Client: Which surface of the target does this minibinder cover?

Consultant: The target is a DUF302 domain-containing protein from Alphaproteobacteria, and the binder covers a patch of strands with a neighbouring helix and loops. The patch offers hydrophobic side chains, exposed backbone and some charged groups. Every structure and binding effect here is predicted by computation, not measured in a laboratory.

Client: The target sequence is: MQVIPSSQSFDKLVESLKTAIASHKMGLVTQACGSCGAKAQGYDIPGNFVAGVFRNDFARRLFAIHVPAGIEAPIRFYVTENADGTATLTYRLPSAIFAAYEVPALAPLGTELDEIFTAITKDAVK

The starting binder, 75 residues long, is: SRRLTRAEFERVLRRFRSKYADQFASSLEAQFFPDGPTEADLAMMERQNGPDQMSPEEYAAFQEFMRLLREALAQ

Here is the predicted structure of the unmutated complex.
């Protein structure tokens, strides 16, 4: 599991992550802001945000290799607010996710996605 | 089913003046191109992107983006 601290605030890191996903030609196809939902109900909690990252061509390759691994799409980034007001970006490497299925044909796809997710991470936490 | 073409999509993007434009465009491209989305695809995208998942400002922009896409698809 990749755990990347950032000096950015929660809101800024979420914004930077969304920008980085788009700039790397991936789709932000699901999002859940747990802290946003809590605040709407009158509860203040530390920032909590999940982004689901997807691209159909990668998904079709995944399904063609091993349908059960499709449950992992969209692969998620996680942003949490730290006690000091900075934020942390967390994700699992796609290769590590796919390795659990013990299907060797998934490995090249996992490696290719790792490069993309690592690049998104570098841009998001700058 | 009628699919939104690349040319129609790019016309929508030229009309959609928002700081969220690149984010929304990338999501639609990643999911539905090169073939293009149908009305059913747009409905699914709306279902997955509700008002409790983002700021009111971003959601309002998303609703306008979807309105423009449907307008183009209806032509």
């Amino acid at each position: 599991m990749q755990v990347i601290p950032s000096s950015q605030s929660f809101d800024k890191l979420v914004e930077s992550l969304k920008t980085a996903i788009a700039s790397h030609k991936m789709g932000l196809v699901t999002q859940a802001c747990g802290s946003c939902g809590a605040k709407a109900q009158g509860y203040d909690i530390p920032g909590n945000f999940v982004a689901g990252v997807f691209r159909n061509d990668f998904a079709r390759r995944l399904f063609a290799i091993h349908v059960p691994a499709g449950i992992e799409a969209p692969i998620r980034f996680y942003v949490t607010e730290n006690a000091d007001g900075t934020a942390t970006l967390t994700y699992r490497l796609p290769s590590a996710i796919f390795a659990a299925y013990e299907v060797p044909a998934l490995a090249p796809l996992g490696t290719e996605l790792d490069e993309i997710f690592t690049a998104i991470t570098k841009d998001a936490v700058k | 089913s009628r699919r939104l073409t690349r040319a129609e999509f790019e016309r929508v993007l030229r009309r959609f003046r928002s700081k969220y434009a690149d984010q929304f465009a990338s999501s639609l491209e990643a999911q539905f191109f090169p073939d293009g989305p149908t009305e059913a695809d747009l409905a699914m995208m709306e279902r997955q992107n509700g008002p409790d998942q983002m700021s009111p400002e971003e959601y309002a922009a998303f609703q306008e983006f979807m309105r423009l896409l449907r307008e183009a698809l209806a032509q």

How do they meet?

Consultant: Binder helix 2 lies across target K18, A22, M26, L28, V29 and F54 to N56. A binder loop reaches target Q31, and helix 4 approaches target K18. Each trial edits the best design so far, the parent sequence, and is compared with it.

Client: What does Q23L/E58D do, in helices 2 and 4?

Consultant: Predicted affinity decreases sharply. In the parent sequence, Q23 rests against target K18 and L28, while E58 forms a salt bridge with target K18 and a hydrogen bond to target Q31. The shorter aspartate may reach these less easily, but the variant has no reliable placement, so its contacts are unknown.

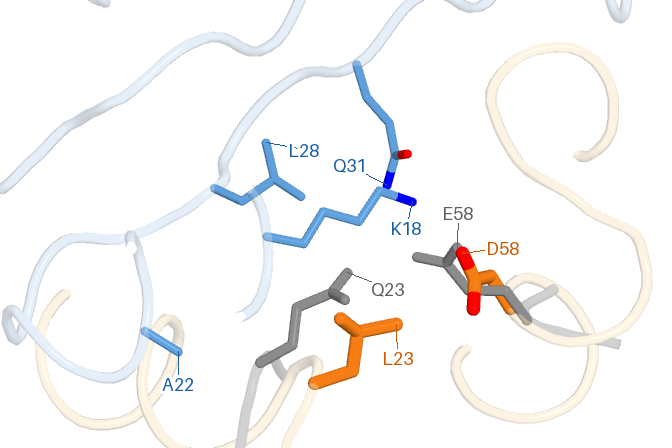
Q23L/E58D overlaid on the parent pose, with old side chains gray, new ones orange, and target K18, A22, L28 and Q31 blue. The close-ups each come from a single predicted structure, whose polar contacts are dashed; the text counts only contacts that most of the models share.

Client: What about D52E/S55M, in the loop?

Consultant: That pair is expected to help, and it is carried forward. Binder D52 only grazes target C33 and G37, and E52 makes no lasting contact. S55 has no steady partner, whereas M55 lies against target C36. The longer, hydrophobic side chain plausibly supplies the gain, though neither edit is tested alone.

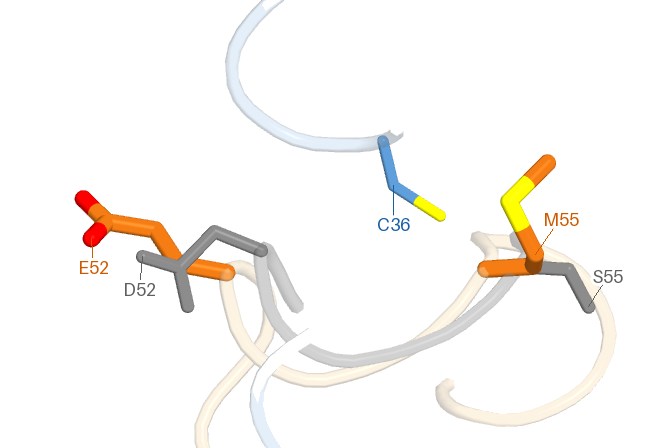
D52E/S55M with target C36.

Client: And S26Y/A30Y, in helix 2?

Consultant: The modelled interaction gets much weaker. Binder S26 touches target A22 and hydrogen-bonds to the M26 backbone. Binder A30 sits against target R55 and shares a backbone hydrogen bond with N56. Such close approaches may leave no room for tyrosine rings, although the variant's position is too uncertain to confirm that.

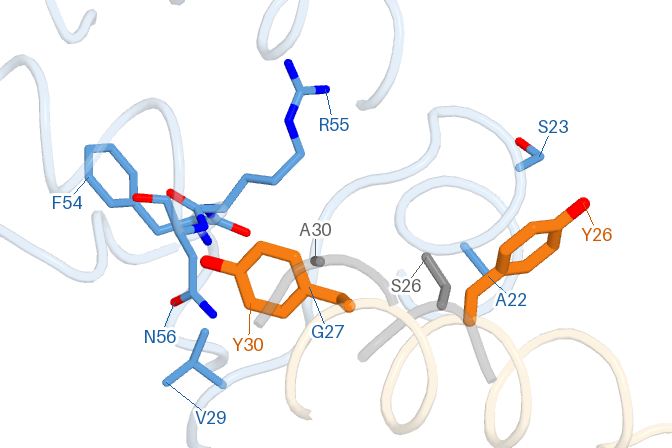
S26Y/A30Y with target A22, G27, F54, R55 and N56.

Client: How does Q23R/S26W/E58M fare?

Consultant: It underperforms badly in silico, with no dependable binding geometry. Methionine cannot keep the salt bridge to target K18, and arginine brings a positive charge near that lysine. Tryptophan also lacks the hydroxyl that serine offers the target backbone. Any of these could contribute.

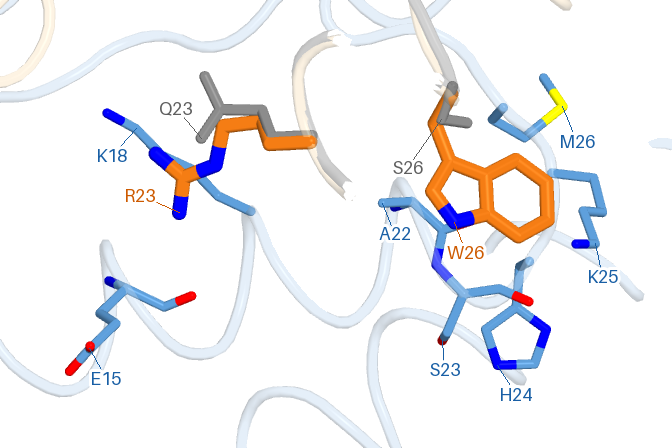
Q23R/S26W overlaid on the parent pose, near target E15, K18, A22 and M26.

Client: What happens with A30P/Q31K, in helix 2?

Consultant: The binder is less likely to bind, by the model, and its new contacts are unresolved. Proline has no amide hydrogen and may distort the backbone that pairs with target N56. Binder Q31 lies on target V29 and F54, a hydrophobic spot that may not suit a charged lysine.

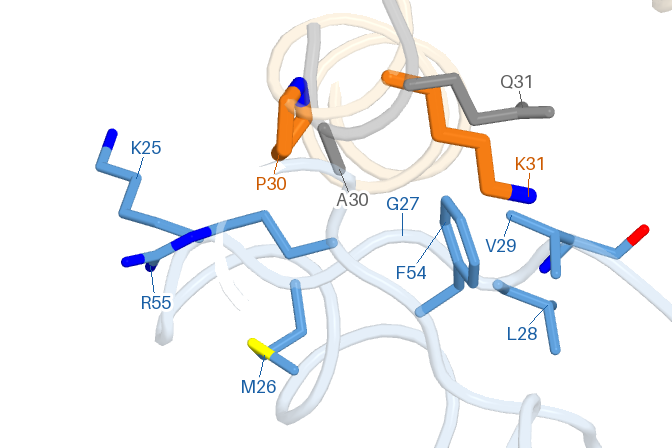
A30P/Q31K overlaid on the parent pose, near target V29, F54 and R55.

Client: Suppose the edits are Q23Y/N49R/M54I.

Consultant: Predicted affinity decreases. In the binder loop, N49 brushes target V29 and M54 leans on target Q31. Branched isoleucine may fit less well than flexible methionine, or tyrosine may crowd target K18 and L28. Without a trustworthy complex for the variant, both are conjecture.

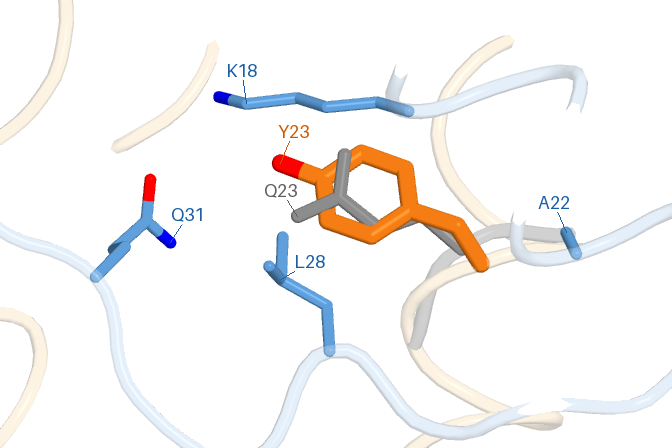
Q23Y with target K18, A22, L28 and Q31.

Client: What comes of Q23S/M55L/E58I?

Consultant: It is expected to hurt considerably, and no clear docking emerges. Serine offers target K18 and L28 less surface, leucine replaces the methionine that meets target C36, and isoleucine removes the charge paired with target K18. Their effects cannot be separated.

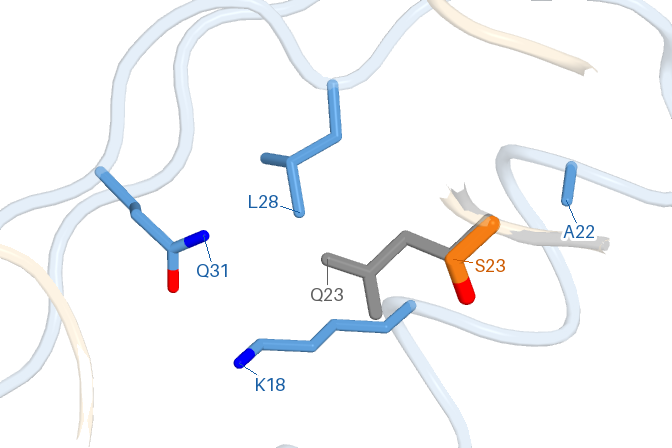
Q23S overlaid on the parent pose, near target K18, A22, L28 and Q31.

Client: And S27A/E58I?

Consultant: The modelled interaction again gets far weaker. Binder S27, in helix 2, hydrogen-bonds to the backbone of target L28. Alanine has no hydroxyl and isoleucine no acid for target K18, so lost polar anchors are a reasonable guess, though the variant cannot be placed with confidence.

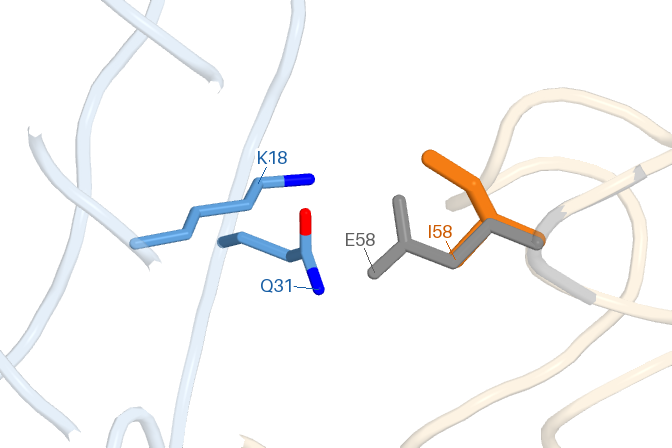
E58I overlaid on the parent pose, near target K18 and Q31.

Client: What does N49A/Q53L do in the loop?

Consultant: Predicted affinity increases, and both edits join the parent sequence. Binder A49 gives up a faint touch on target V29. Binder Q53 contacts target Q31 and bonds to its backbone, while L53 instead lies against target A32 and forms a backbone-to-backbone hydrogen bond with C33. The loop may sit better along that strand, with either edit contributing.

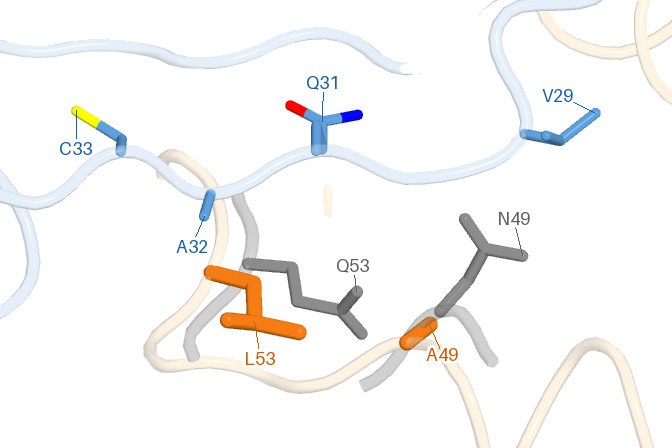
N49A/Q53L with target V29, Q31, A32 and C33.

Client: How about T38E/L53F/E58Q?

Consultant: By the model, that variant is much less likely to bind, and its arrangement is uncertain. Binder T38, in a loop, has no stable contact to lose. Phenylalanine may be too bulky beside target A32 and C33, and glutamine keeps glutamate's length but not its charge attraction to target K18.

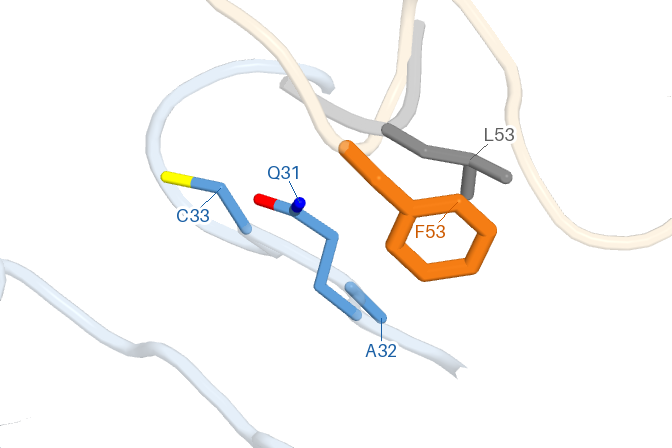
L53F overlaid on the parent pose, near target Q31, A32 and C33.

Client: What happens with Q23L/A25R/E58D?

Consultant: It outperforms the parent sequence in silico by a wide margin and replaces it. Binder L23 keeps glutamine's contacts with target K18 and L28 and adds A22, a largely nonpolar site that should suit leucine. Binder D58 retains the salt bridge to target K18 but not the bond to target Q31. Elsewhere, binder Y20 now touches and hydrogen-bonds to target E15, binder S26 gains target K25, and binder M55 leaves target C36.

Client: How does that square with the first trial?

Consultant: The same Q23L/E58D now comes with A25R and the inherited loop edits, so context evidently matters. Position 25, in helix 2, has no steady target contact as either alanine or arginine, and the contacts do not explain the reversal.

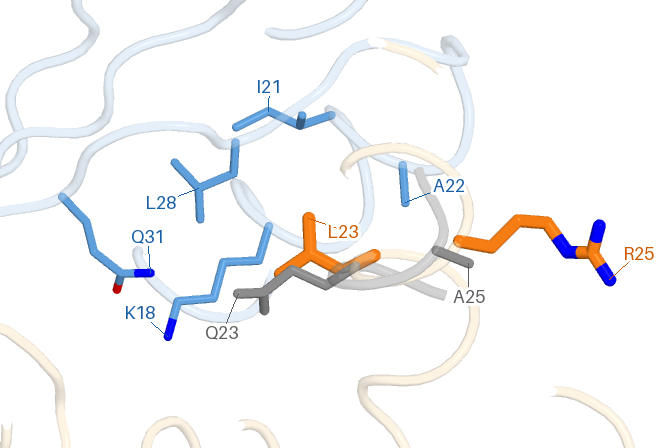
Q23L/A25R with target K18, I21, A22, L28 and Q31.

Client: What is the effect of L23S/Q31M?

Consultant: Predicted affinity decreases steeply. Binder S23 only skims target K18, A22 and L28, which leucine covers, and binder M31 keeps target V29 but loses F54. Binder Y20 lets go of target E15, and binder S26 of target K25, although binder K19 picks up E15. Thinner packing along helix 2 is a likely cause.

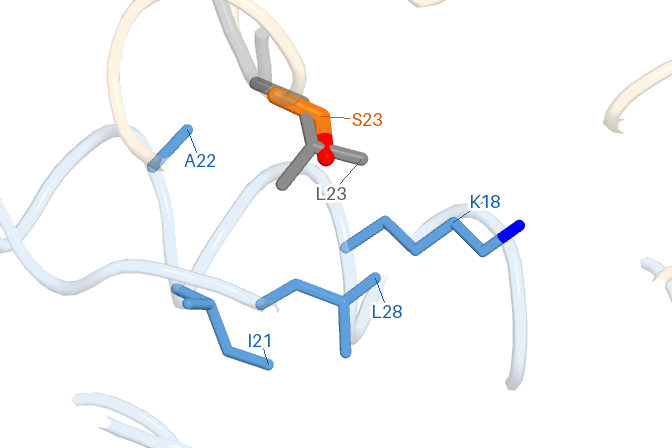
L23S with target K18, I21, A22 and L28.

Client: And S26D/Q31F/L53H?

Consultant: Those edits are expected to hurt greatly, and they leave no credible pose. Aspartate cannot donate a hydrogen bond as serine's hydroxyl can, which may matter at the target M26 backbone. The new rings could also disturb the fit at target V29 and F54, or the backbone pairing with target C33.

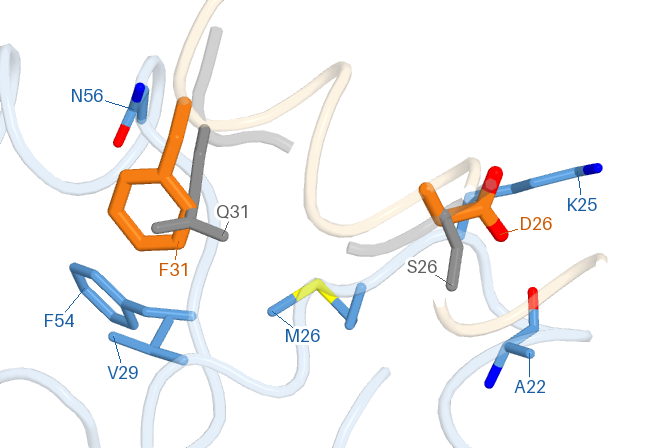
S26D/Q31F with target A22, K25, M26, V29, F54 and N56.

Client: How does L23H/A30L compare?

Consultant: It underperforms heavily in silico. Histidine is more polar than the leucine nestled against target K18, A22 and L28, and a larger residue at binder position 30 might push the backbone away from target N56. The new contacts are too uncertain to test either idea.

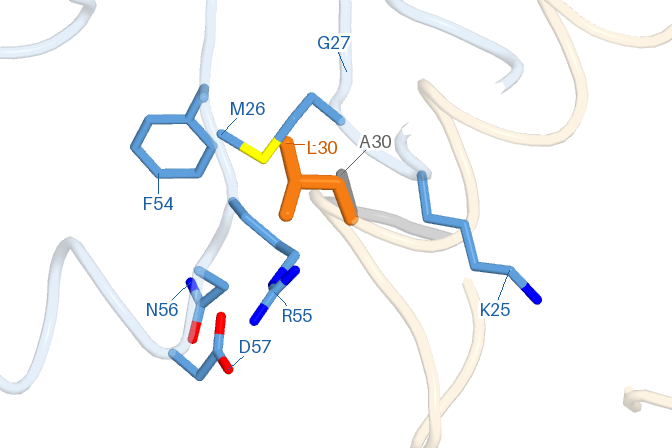
A30L overlaid on the parent pose, near target M26, F54, R55 and N56.

Client: What about Q31F/E52A?

Consultant: The modelled interaction becomes much weaker. Binder F31 meets target V29 and F54, as glutamine does. Binder A52 gains a backbone hydrogen bond with target G37, where E52 makes only glancing contact, and binder D58 adds packing against target K18. However, binder S26 loses target A22, and binder M55 loses its contact in the parent sequence with target V14. The binder may shift, but these mixed changes do not readily explain so large a drop.

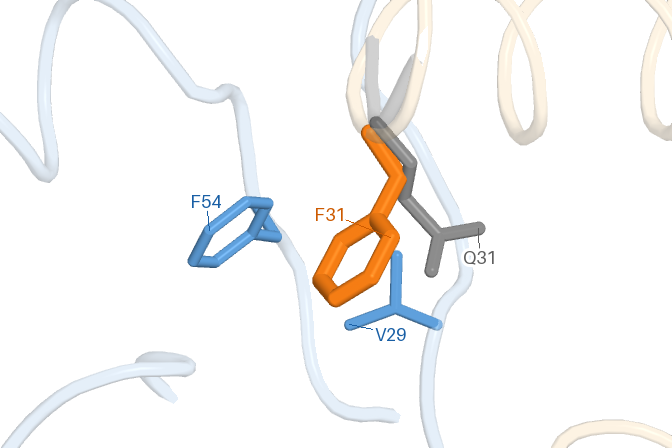
Q31F with target V29 and F54.

Client: What does L23E/M54N do?

Consultant: It makes binding far less likely, by the model. Binder E23 still reaches target K18 and L28 but misses A22, while binder N54 stays against target Q31. The binder's own Q31 gains a backbone hydrogen bond to target N56, yet binder Y20 loses target E15 and binder S26 loses target K25. Swapping hydrophobic side chains for polar ones probably makes burial more costly.

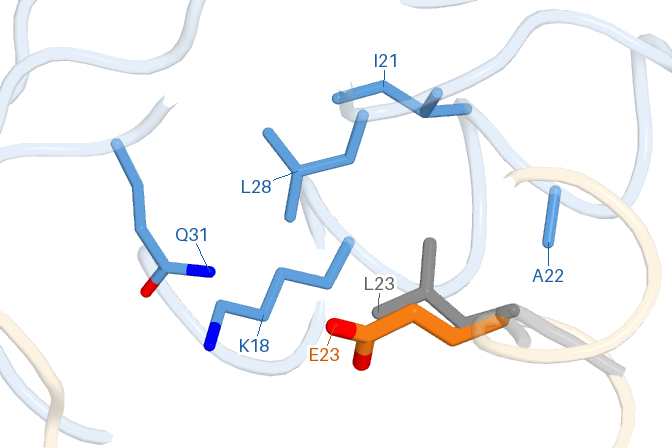
L23E with target K18, I21, A22, L28 and Q31.

Client: And L23N/D58N?

Consultant: Predicted affinity decreases markedly, with no well-defined complex. Asparagine is close in size to both residues it replaces, which points toward chemistry: less hydrophobic surface for target A22 and L28, and no negative charge for target K18.

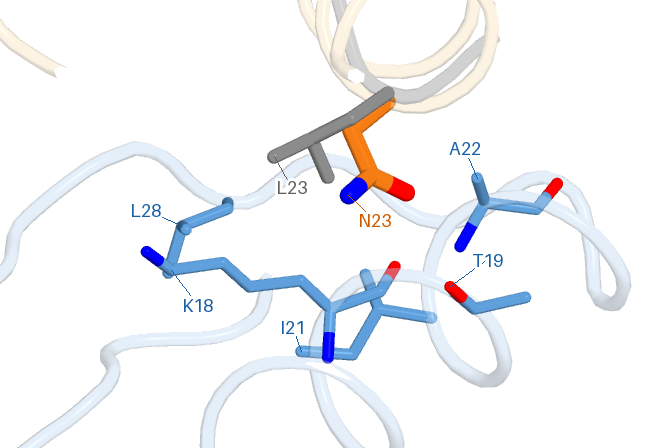
L23N overlaid on the parent pose, near target K18, I21, A22 and L28.

Client: Which design comes out best overall?

Consultant: The one carrying Q23L/A25R/N49A/D52E/Q53L/S55M/E58D. It far outperforms the starting binder in silico, and its interface is predicted with confidence. Its sequence is: SRRLTRAEFERVLRRFRSKYADLFRSSLEAQFFPDGPTEADLAMMERQAGPELMMPEDYAAFQEFMRLLREALAQ

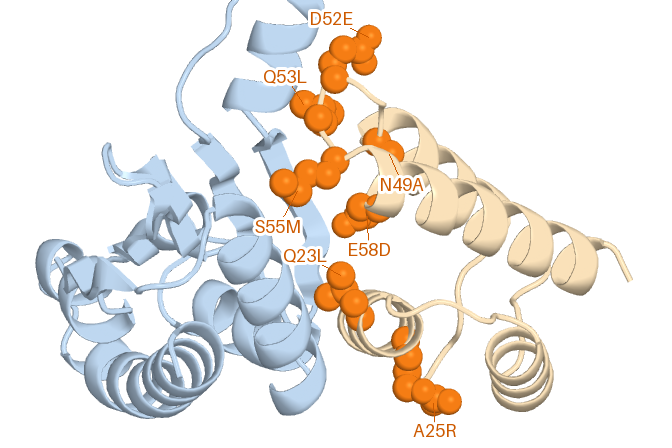
The whole final complex, with the target pale blue, the binder pale orange and side chains that differ from the start as orange spheres.

Client: So what does this target want from a binder?

Consultant: Every trial combines edits, so preferences at single positions are inferences. On binder helix 2, the predictions favor leucine at 23 against target K18, A22 and L28, with binder Y20 reaching target E15. They favor small residues where the helix approaches target backbone: serine at 26 and 27 for target M26 and L28, and alanine at 30 for target N56. Glutamine at binder position 31 covers target V29 and F54.

In the binder loop, they favor L53 pairing its backbone with target C33, M54 against target Q31, and M55 against target D11 and V14. On helix 4, they favor an acid at 58 for target K18, aspartate in the best design.

The predictions argue against bulky residues at binder positions 26 and 30, proline at 30, rings at 31 or 53, trading L23 for a polar residue, and removing the charge at 58. An edit that underperforms in one combination can still deserve a trial in another.